The target is a DUF4258 domain-containing protein from Bacillaceae.

Target sequence: MTITSHAHLRMNERITPMGFNFARKFAKNEIESGVPSFTTFKDGKSKTKVINNGIIYIVDDTNQCNKVVVTVYLESEYQE

Starting antibody Fv, numbered sequentially along each chain: VH: EVQLVESGGGLVQPGGSLRLSCAASGFSITGYYMHWVRQAPGKGLEWVAYIRPDTGSTYYADSVKGRFTISADTSKNTAYLQMNSLRAEDTAVYYCARGDENYSPYVFDYWGQGTLVTVSS VL: DIQMTQSPSSLSASVGDRVTITCRASQSILVFLAWYQQKPGKAPKLLIYSFHYLQSGVPSRFSGSRSGTDFTLTISSLQPEDFATYYCQQARSLPLTFGQGTKVEIK

Co-folded model of the target and the binder:
């Protein structure tokens, strides 16, 4: 599992300052213990919203063997 | 071995100035946020300021803004705290601490031994 | 500014006791809480970051938990070297702030 440069930037902006390798490991652990909300399918891609500890992760899980976090939101500030 | 060694503490009168140094060894300060945290005698911990030496970015607690200046000299691997217009409430042990820029810069994984600043008439 | 309120301010305990210290944030800090141990005349030492990850070299009898803005440090079986003052610290946003400390004393 990895994160995009965009996701890393959003984690620093919306959550707290953190380095890329820490952000990737932190997100991996949070997603593995998180609660999947729902999955959308668009343009051949599968994206799942995972919630843990007040953070929403948008996960491109099209390839189940190489999931990618594409962005994050604070649950308290998120509008669907 | 990571070490942080503070120096420059002492006795000073109100309104006076002191400059604290934090000499780092075992790592380059350019990969870290360098912080000052103080502790008044018998009291708890109070965060004072940080500097990010590679960018020069700084931030100060409201209690010290305008009176204290944090700086760094990367060629000497040293951070500094210039303290001006000192007051009795600035009396404390001053600790230098580091936060890994590539990990959790707001968490302090190593601390120095501290240097005592006493502001008294 | 985010206020961190620790309780109790002090406690007395015996070797082997289970000790629980709590820390409450005045607003959300998500998971970004650290715990430090400080012995008299010494600098603080990092125990836990991100509320539940143990720093390298920290014994497994230390653990942390979170419920919303309430955080707990637990020592499962107190040892003689654990008599110290413990501080929580929010590591989410500036200014960085600490709880007032909890002194753990021998009974």

All structures and changes in binding described here are computed predictions, not measurements.

## Trial 1

Problem: Heavy-chain S104 grazes target F22, while light-chain F32 nestles among target I15, T16, M18 and F26. What do S104->Y and F32->N do together?

Solution: The variant ranks far worse, with no reliable bound structure, so the starting design remains the template for further mutations. Asparagine probably suits the largely hydrophobic patch poorly, though the bulky tyrosine could also be responsible.

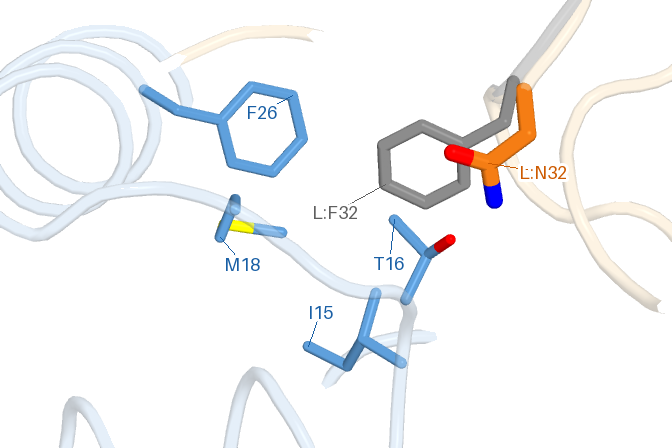
Light-chain F32->N overlaid on the earlier pose, with the old side chain gray, the new one orange and target I15, T16, M18 and F26 blue. Dashes in these pictures mark polar contacts in a single prediction; the description keeps to bonds found in a majority of the models.

## Trial 2

Problem: In CDR-H3, heavy-chain E101 skims target M18 and G19, and heavy-chain Y103 rests on target F22 while hydrogen-bonding to G19, backbone to backbone. How do E101->P and Y103->D fare?

Solution: This design is predicted to bind more tightly and becomes the template. Both new residues form backbone bonds with target G19, although the packing against F22 goes. Proline may steady the loop, but neither mutation is tested alone.

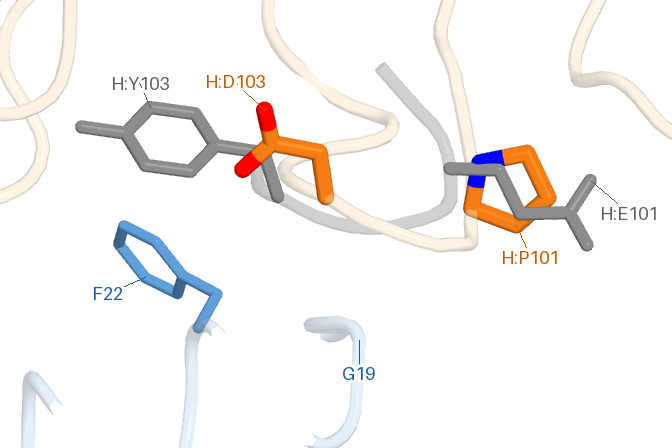
Heavy-chain E101->P and Y103->D beside target G19 and F22.

## Trial 3

Problem: Heavy-chain Y106 lies against target P17, and light-chain L30 against target N53. What follows from Y106->V and L30->V?

Solution: The result is expected to be a much weaker binder and cannot be placed confidently. Valine may be too short to reach the target from either position.

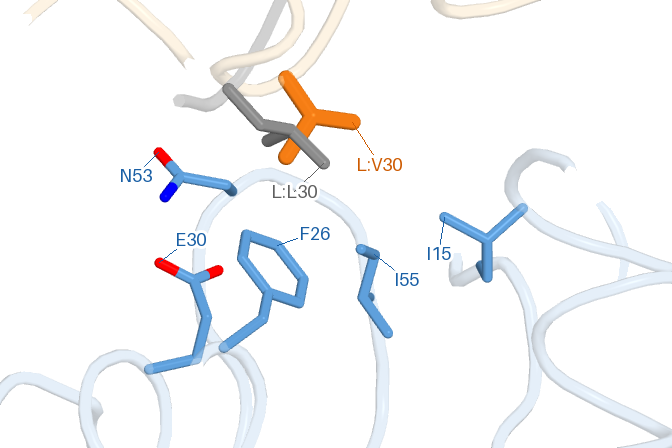
Light-chain L30->V near target F26, N53 and I55.

## Trial 4

Problem: Light-chain V31 contacts target F26, and light-chain S50 brushes target F22. What if V31->F and S50->F are combined?

Solution: The pair ranks far worse, and no dependable binding arrangement emerges. One or both rings may crowd the target's own aromatic residues.

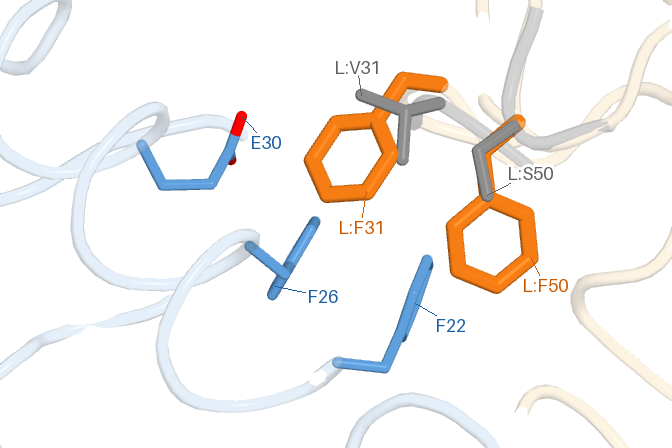
Light-chain V31->F and S50->F overlaid on the earlier pose, with target F22, F26 and E30.

## Trial 5

Problem: Light-chain L30, in CDR-L1, leans on target N53. Does L30->I make a difference?

Solution: The variant is predicted to bind better and is carried forward. Isoleucine meets target F26, N53 and I55. It is the same size as leucine but branches nearer the backbone, so the gain probably comes from shape.

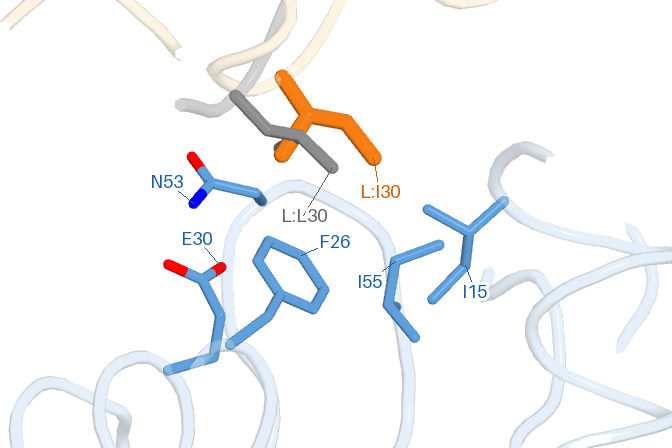
Light-chain L30->I among target F26, N53 and I55.

## Trial 6

Problem: Light-chain I30 now touches target F26, N53 and I55. What does I30->F do?

Solution: It ranks far worse. The ring trades target F26 for I15, and light-chain Y53 loses its contacts with target K25 and N29. The extra bulk may shift the light chain away from that helix.

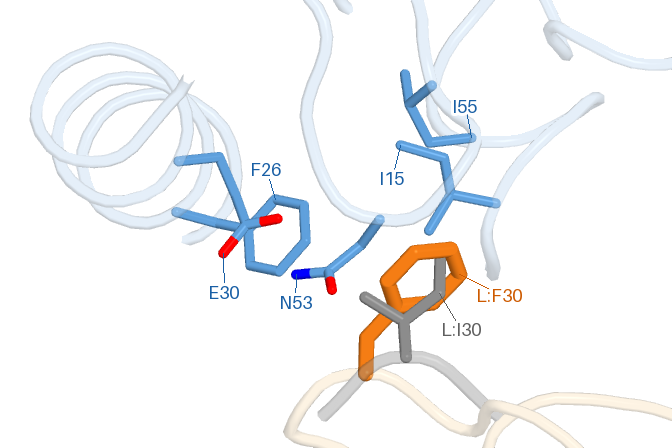
Light-chain I30->F with target I15, F26, N53 and I55.

## Trial 7

Problem: Heavy-chain D109 has no consistent target contact, whereas light-chain I30 meets target F26, N53 and I55. How do D109->G and I30->G affect the design?

Solution: It is predicted to bind far more weakly, and its placement is uncertain. Glycine strips away the isoleucine's packing surface and may loosen either loop.

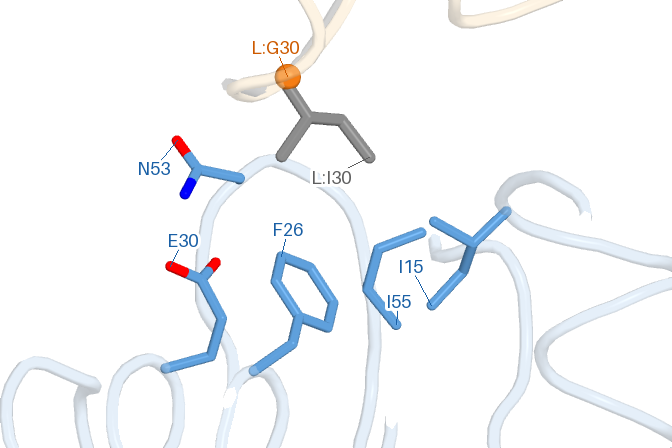
Light-chain I30->G overlaid on the earlier pose, near target F26, N53 and I55.

## Trial 8

Problem: Heavy-chain P105 sits against target P17. Light-chain R92 hydrogen-bonds to the backbone of target R14 and I15, and through its own backbone to T16. What comes of P105->F and R92->Q?

Solution: A much weaker binder is expected. Phenylalanine gains a backbone bond to target P17 and spreads onto M18 and G19, but glutamine loses the R14 bond, and light-chain packing on target K25 and F26 is reduced. Either mutation could outweigh the added contacts.

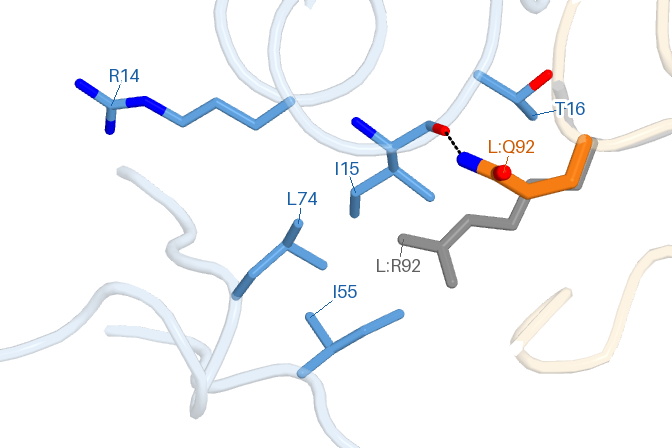
Light-chain R92->Q beside target R14, I15 and T16.

## Trial 9

Problem: Heavy-chain Y106, in CDR-H3, rests on target P17. How does Y106->H compare?

Solution: Histidine ranks worse. It still meets target P17, but light-chain I30 and Y53 stop packing against target F26 and K25, respectively. Tyrosine's larger ring may make a better seat for the proline.

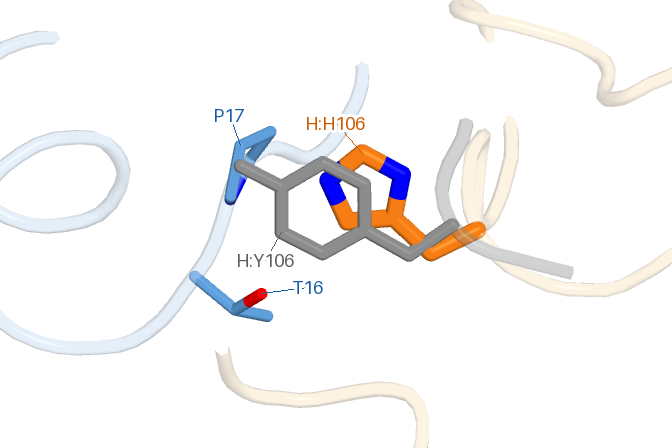
Heavy-chain Y106->H next to target T16 and P17.

## Trial 10

Problem: Heavy-chain Y33, in CDR-H1, only grazes target P17, while light-chain R92 bonds to target R14, I15 and T16. What happens with Y33->G and R92->P?

Solution: The variant is predicted to bind far worse, and no trustworthy complex results. Proline cannot donate arginine's hydrogen bonds and may distort CDR-L3, though losing the tyrosine could matter too.

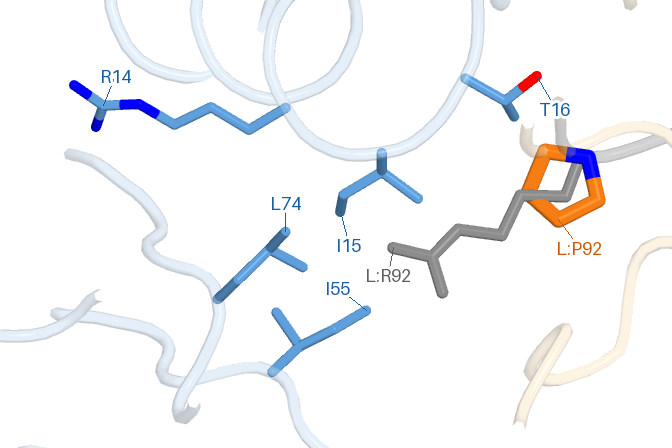
Light-chain R92->P facing target R14, I15 and T16.

## Trial 11

Problem: Heavy-chain P101 shares a backbone bond with target G19. Light-chain Y53, in CDR-L2, touches target K25 and hydrogen-bonds to N29. What do P101->L and Y53->F change?

Solution: The design ranks about the same, so the template stays. Leucine merely skims target M18 and G19, and phenylalanine moves to target F22. The lost bonds seem either dispensable or offset by the new packing.

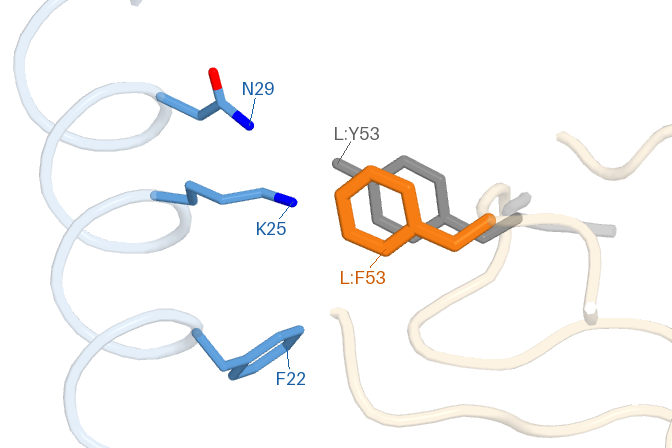
Light-chain Y53->F with target F22, K25 and N29.

## Trial 12

Problem: Heavy-chain P105 presses against target P17. What is the effect of P105->M?

Solution: Methionine is expected to make a far weaker binder. It keeps the contact with target P17 and adds a backbone bond, so the contacts do not explain the drop. Proline's rigidity may be what holds CDR-H3 in shape.

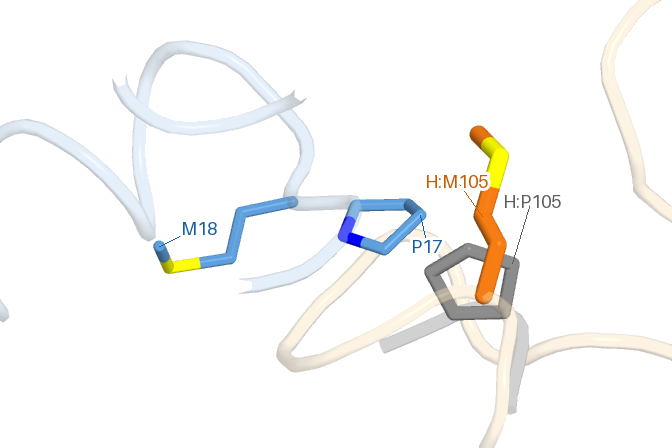
Heavy-chain P105->M beside target P17 and M18.

## Trial 13

Problem: Light-chain F32, in CDR-L1, spans target I15, T16, M18 and F26. Where does F32->L leave the design?

Solution: It is predicted to bind more weakly. Leucine retains target T16 and F26 but misses I15 and M18, suggesting that this patch needs a ring's breadth as well as hydrophobicity.

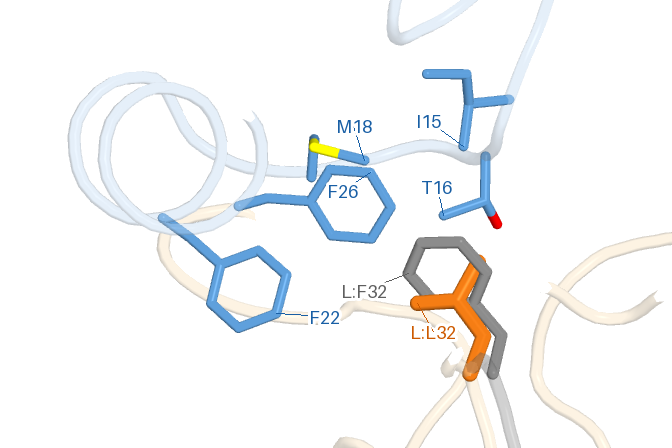
Light-chain F32->L amid target I15, T16, M18 and F26.

## Trial 14

Problem: Heavy-chain N102 lightly touches target G19 and F22, and heavy-chain S104 brushes target P17 and F22. What about N102->S with S104->N?

Solution: The combination is expected to be a stronger binder and becomes the template. Heavy-chain N104 and D103 both settle against target F22, while light-chain Y53 loses its bond to target N29. Fuller coverage of the F22 ring is a plausible cause.

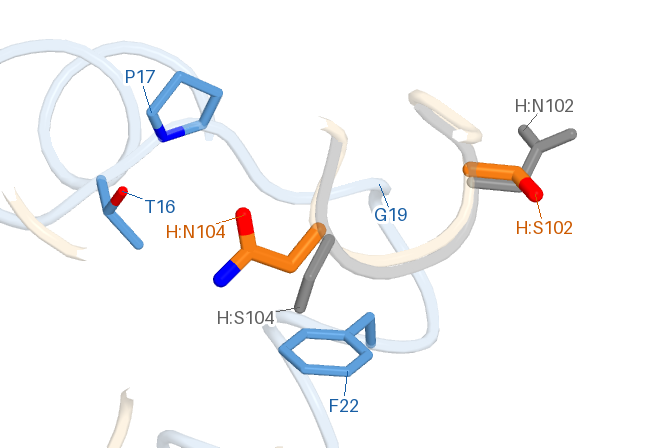
Heavy-chain N102->S and S104->N near target P17, G19 and F22.

## Trial 15

Problem: Heavy-chain N104 lies on target F22. How does the design respond to N104->G?

Solution: It ranks far worse. Glycine scarcely reaches target P17, heavy-chain D103 also leaves target F22, and its bond to target G19 passes to heavy-chain S102. Asparagine probably supports the loop's shape as well as supplying contact.

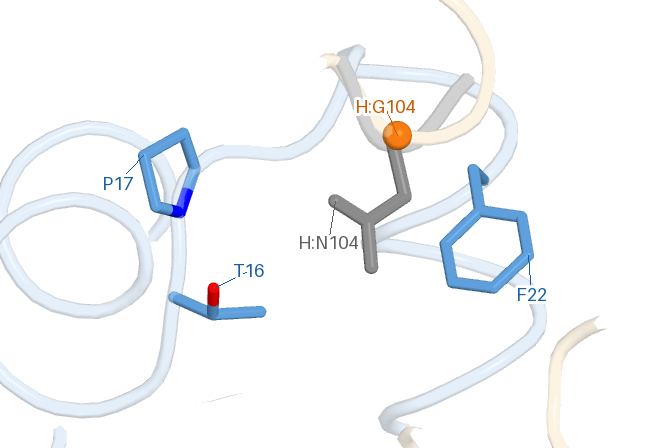
Heavy-chain N104->G with target T16, P17 and F22.

## Trial 16

Problem: Heavy-chain S102 skims target G19 and F22, and light-chain F51 makes no lasting target contact. What results from S102->N and F51->G?

Solution: Predicted binding is essentially unchanged, and the template is kept. Both positions stay peripheral, though heavy-chain D103 stops packing against target F22. This hints that heavy-chain N104 drives the gain in trial 14, although F51->G clouds the comparison.

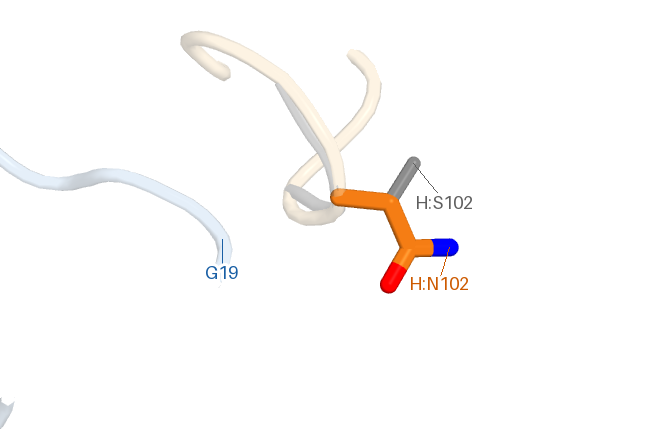
Heavy-chain S102->N beside target G19.

## Trial 17

Problem: With heavy-chain S102 just reaching target G19 and F22, what does S102->T do?

Solution: Threonine ranks about level with serine and is not adopted. It makes the same faint contacts, so its extra methyl group apparently has little to engage.

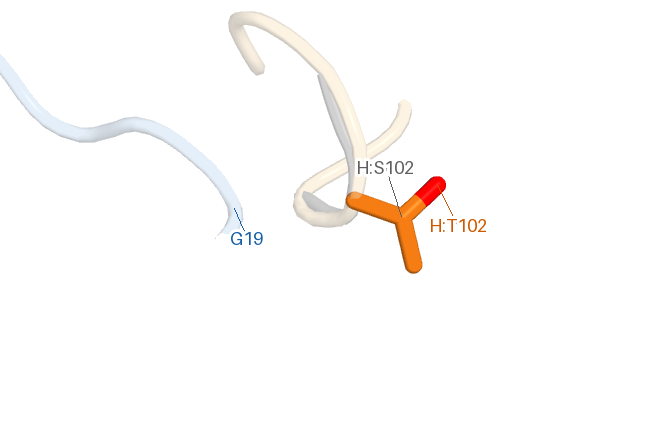
Heavy-chain S102->T beside target G19.

## Trial 18

Problem: Light-chain R92, in CDR-L3, hydrogen-bonds to target R14, I15 and T16. How does R92->F fare?

Solution: The variant is predicted to bind much more weakly. Phenylalanine lies against target I15 and T16 and keeps the backbone bond to T16, but the bonds to R14 and I15 vanish. Nonpolar packing seems a poor substitute for arginine's hydrogen bonds to the target backbone.

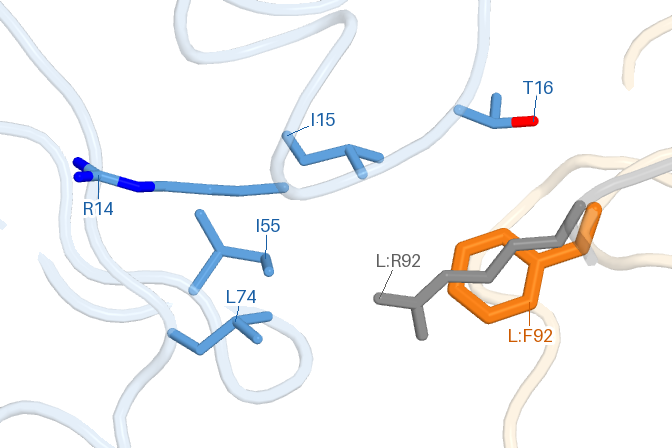
Light-chain R92->F near target R14, I15 and T16.

## What the predictions favor

The best design comes from trial 14 and ranks far better than the start. It carries heavy-chain E101->P, N102->S, Y103->D and S104->N, plus light-chain L30->I.

Final sequence: VH: EVQLVESGGGLVQPGGSLRLSCAASGFSITGYYMHWVRQAPGKGLEWVAYIRPDTGSTYYADSVKGRFTISADTSKNTAYLQMNSLRAEDTAVYYCARGDPSDNPYVFDYWGQGTLVTVSS VL: DIQMTQSPSSLSASVGDRVTITCRASQSIIVFLAWYQQKPGKAPKLLIYSFHYLQSGVPSRFSGSRSGTDFTLTISSLQPEDFATYYCQQARSLPLTFGQGTKVEIK

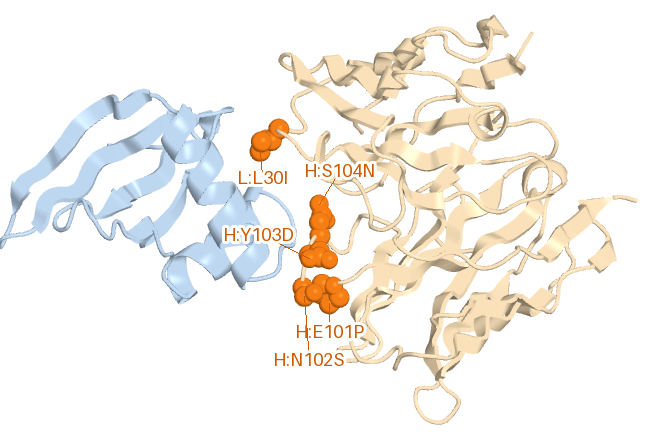
The final complex, with the target pale blue, the binder pale orange and side chains that differ from the start as orange spheres.

On the light chain, the predictions favor closely fitted hydrophobic residues around target F26: isoleucine at 30, a compact valine at 31 and an aromatic ring at 32. They also favor light-chain R92 for bonding to the backbone of target R14 and I15. Light-chain A91 and R66 add bonds to target T16 and N53, respectively, but are untested.

On the heavy chain, they favor a CDR-H3 that offers its backbone to target G19, sets N104 against target F22, and meets target P17 with a rigid P105 and an aromatic Y106. Heavy-chain 102 tolerates several small polar residues.

The changes to avoid are a bulky ring at light-chain 30, a smaller residue at light-chain 32 or heavy-chain 106, glycine at heavy-chain 104, and replacement of heavy-chain P105 or light-chain R92, even when the substitute adds modelled contacts.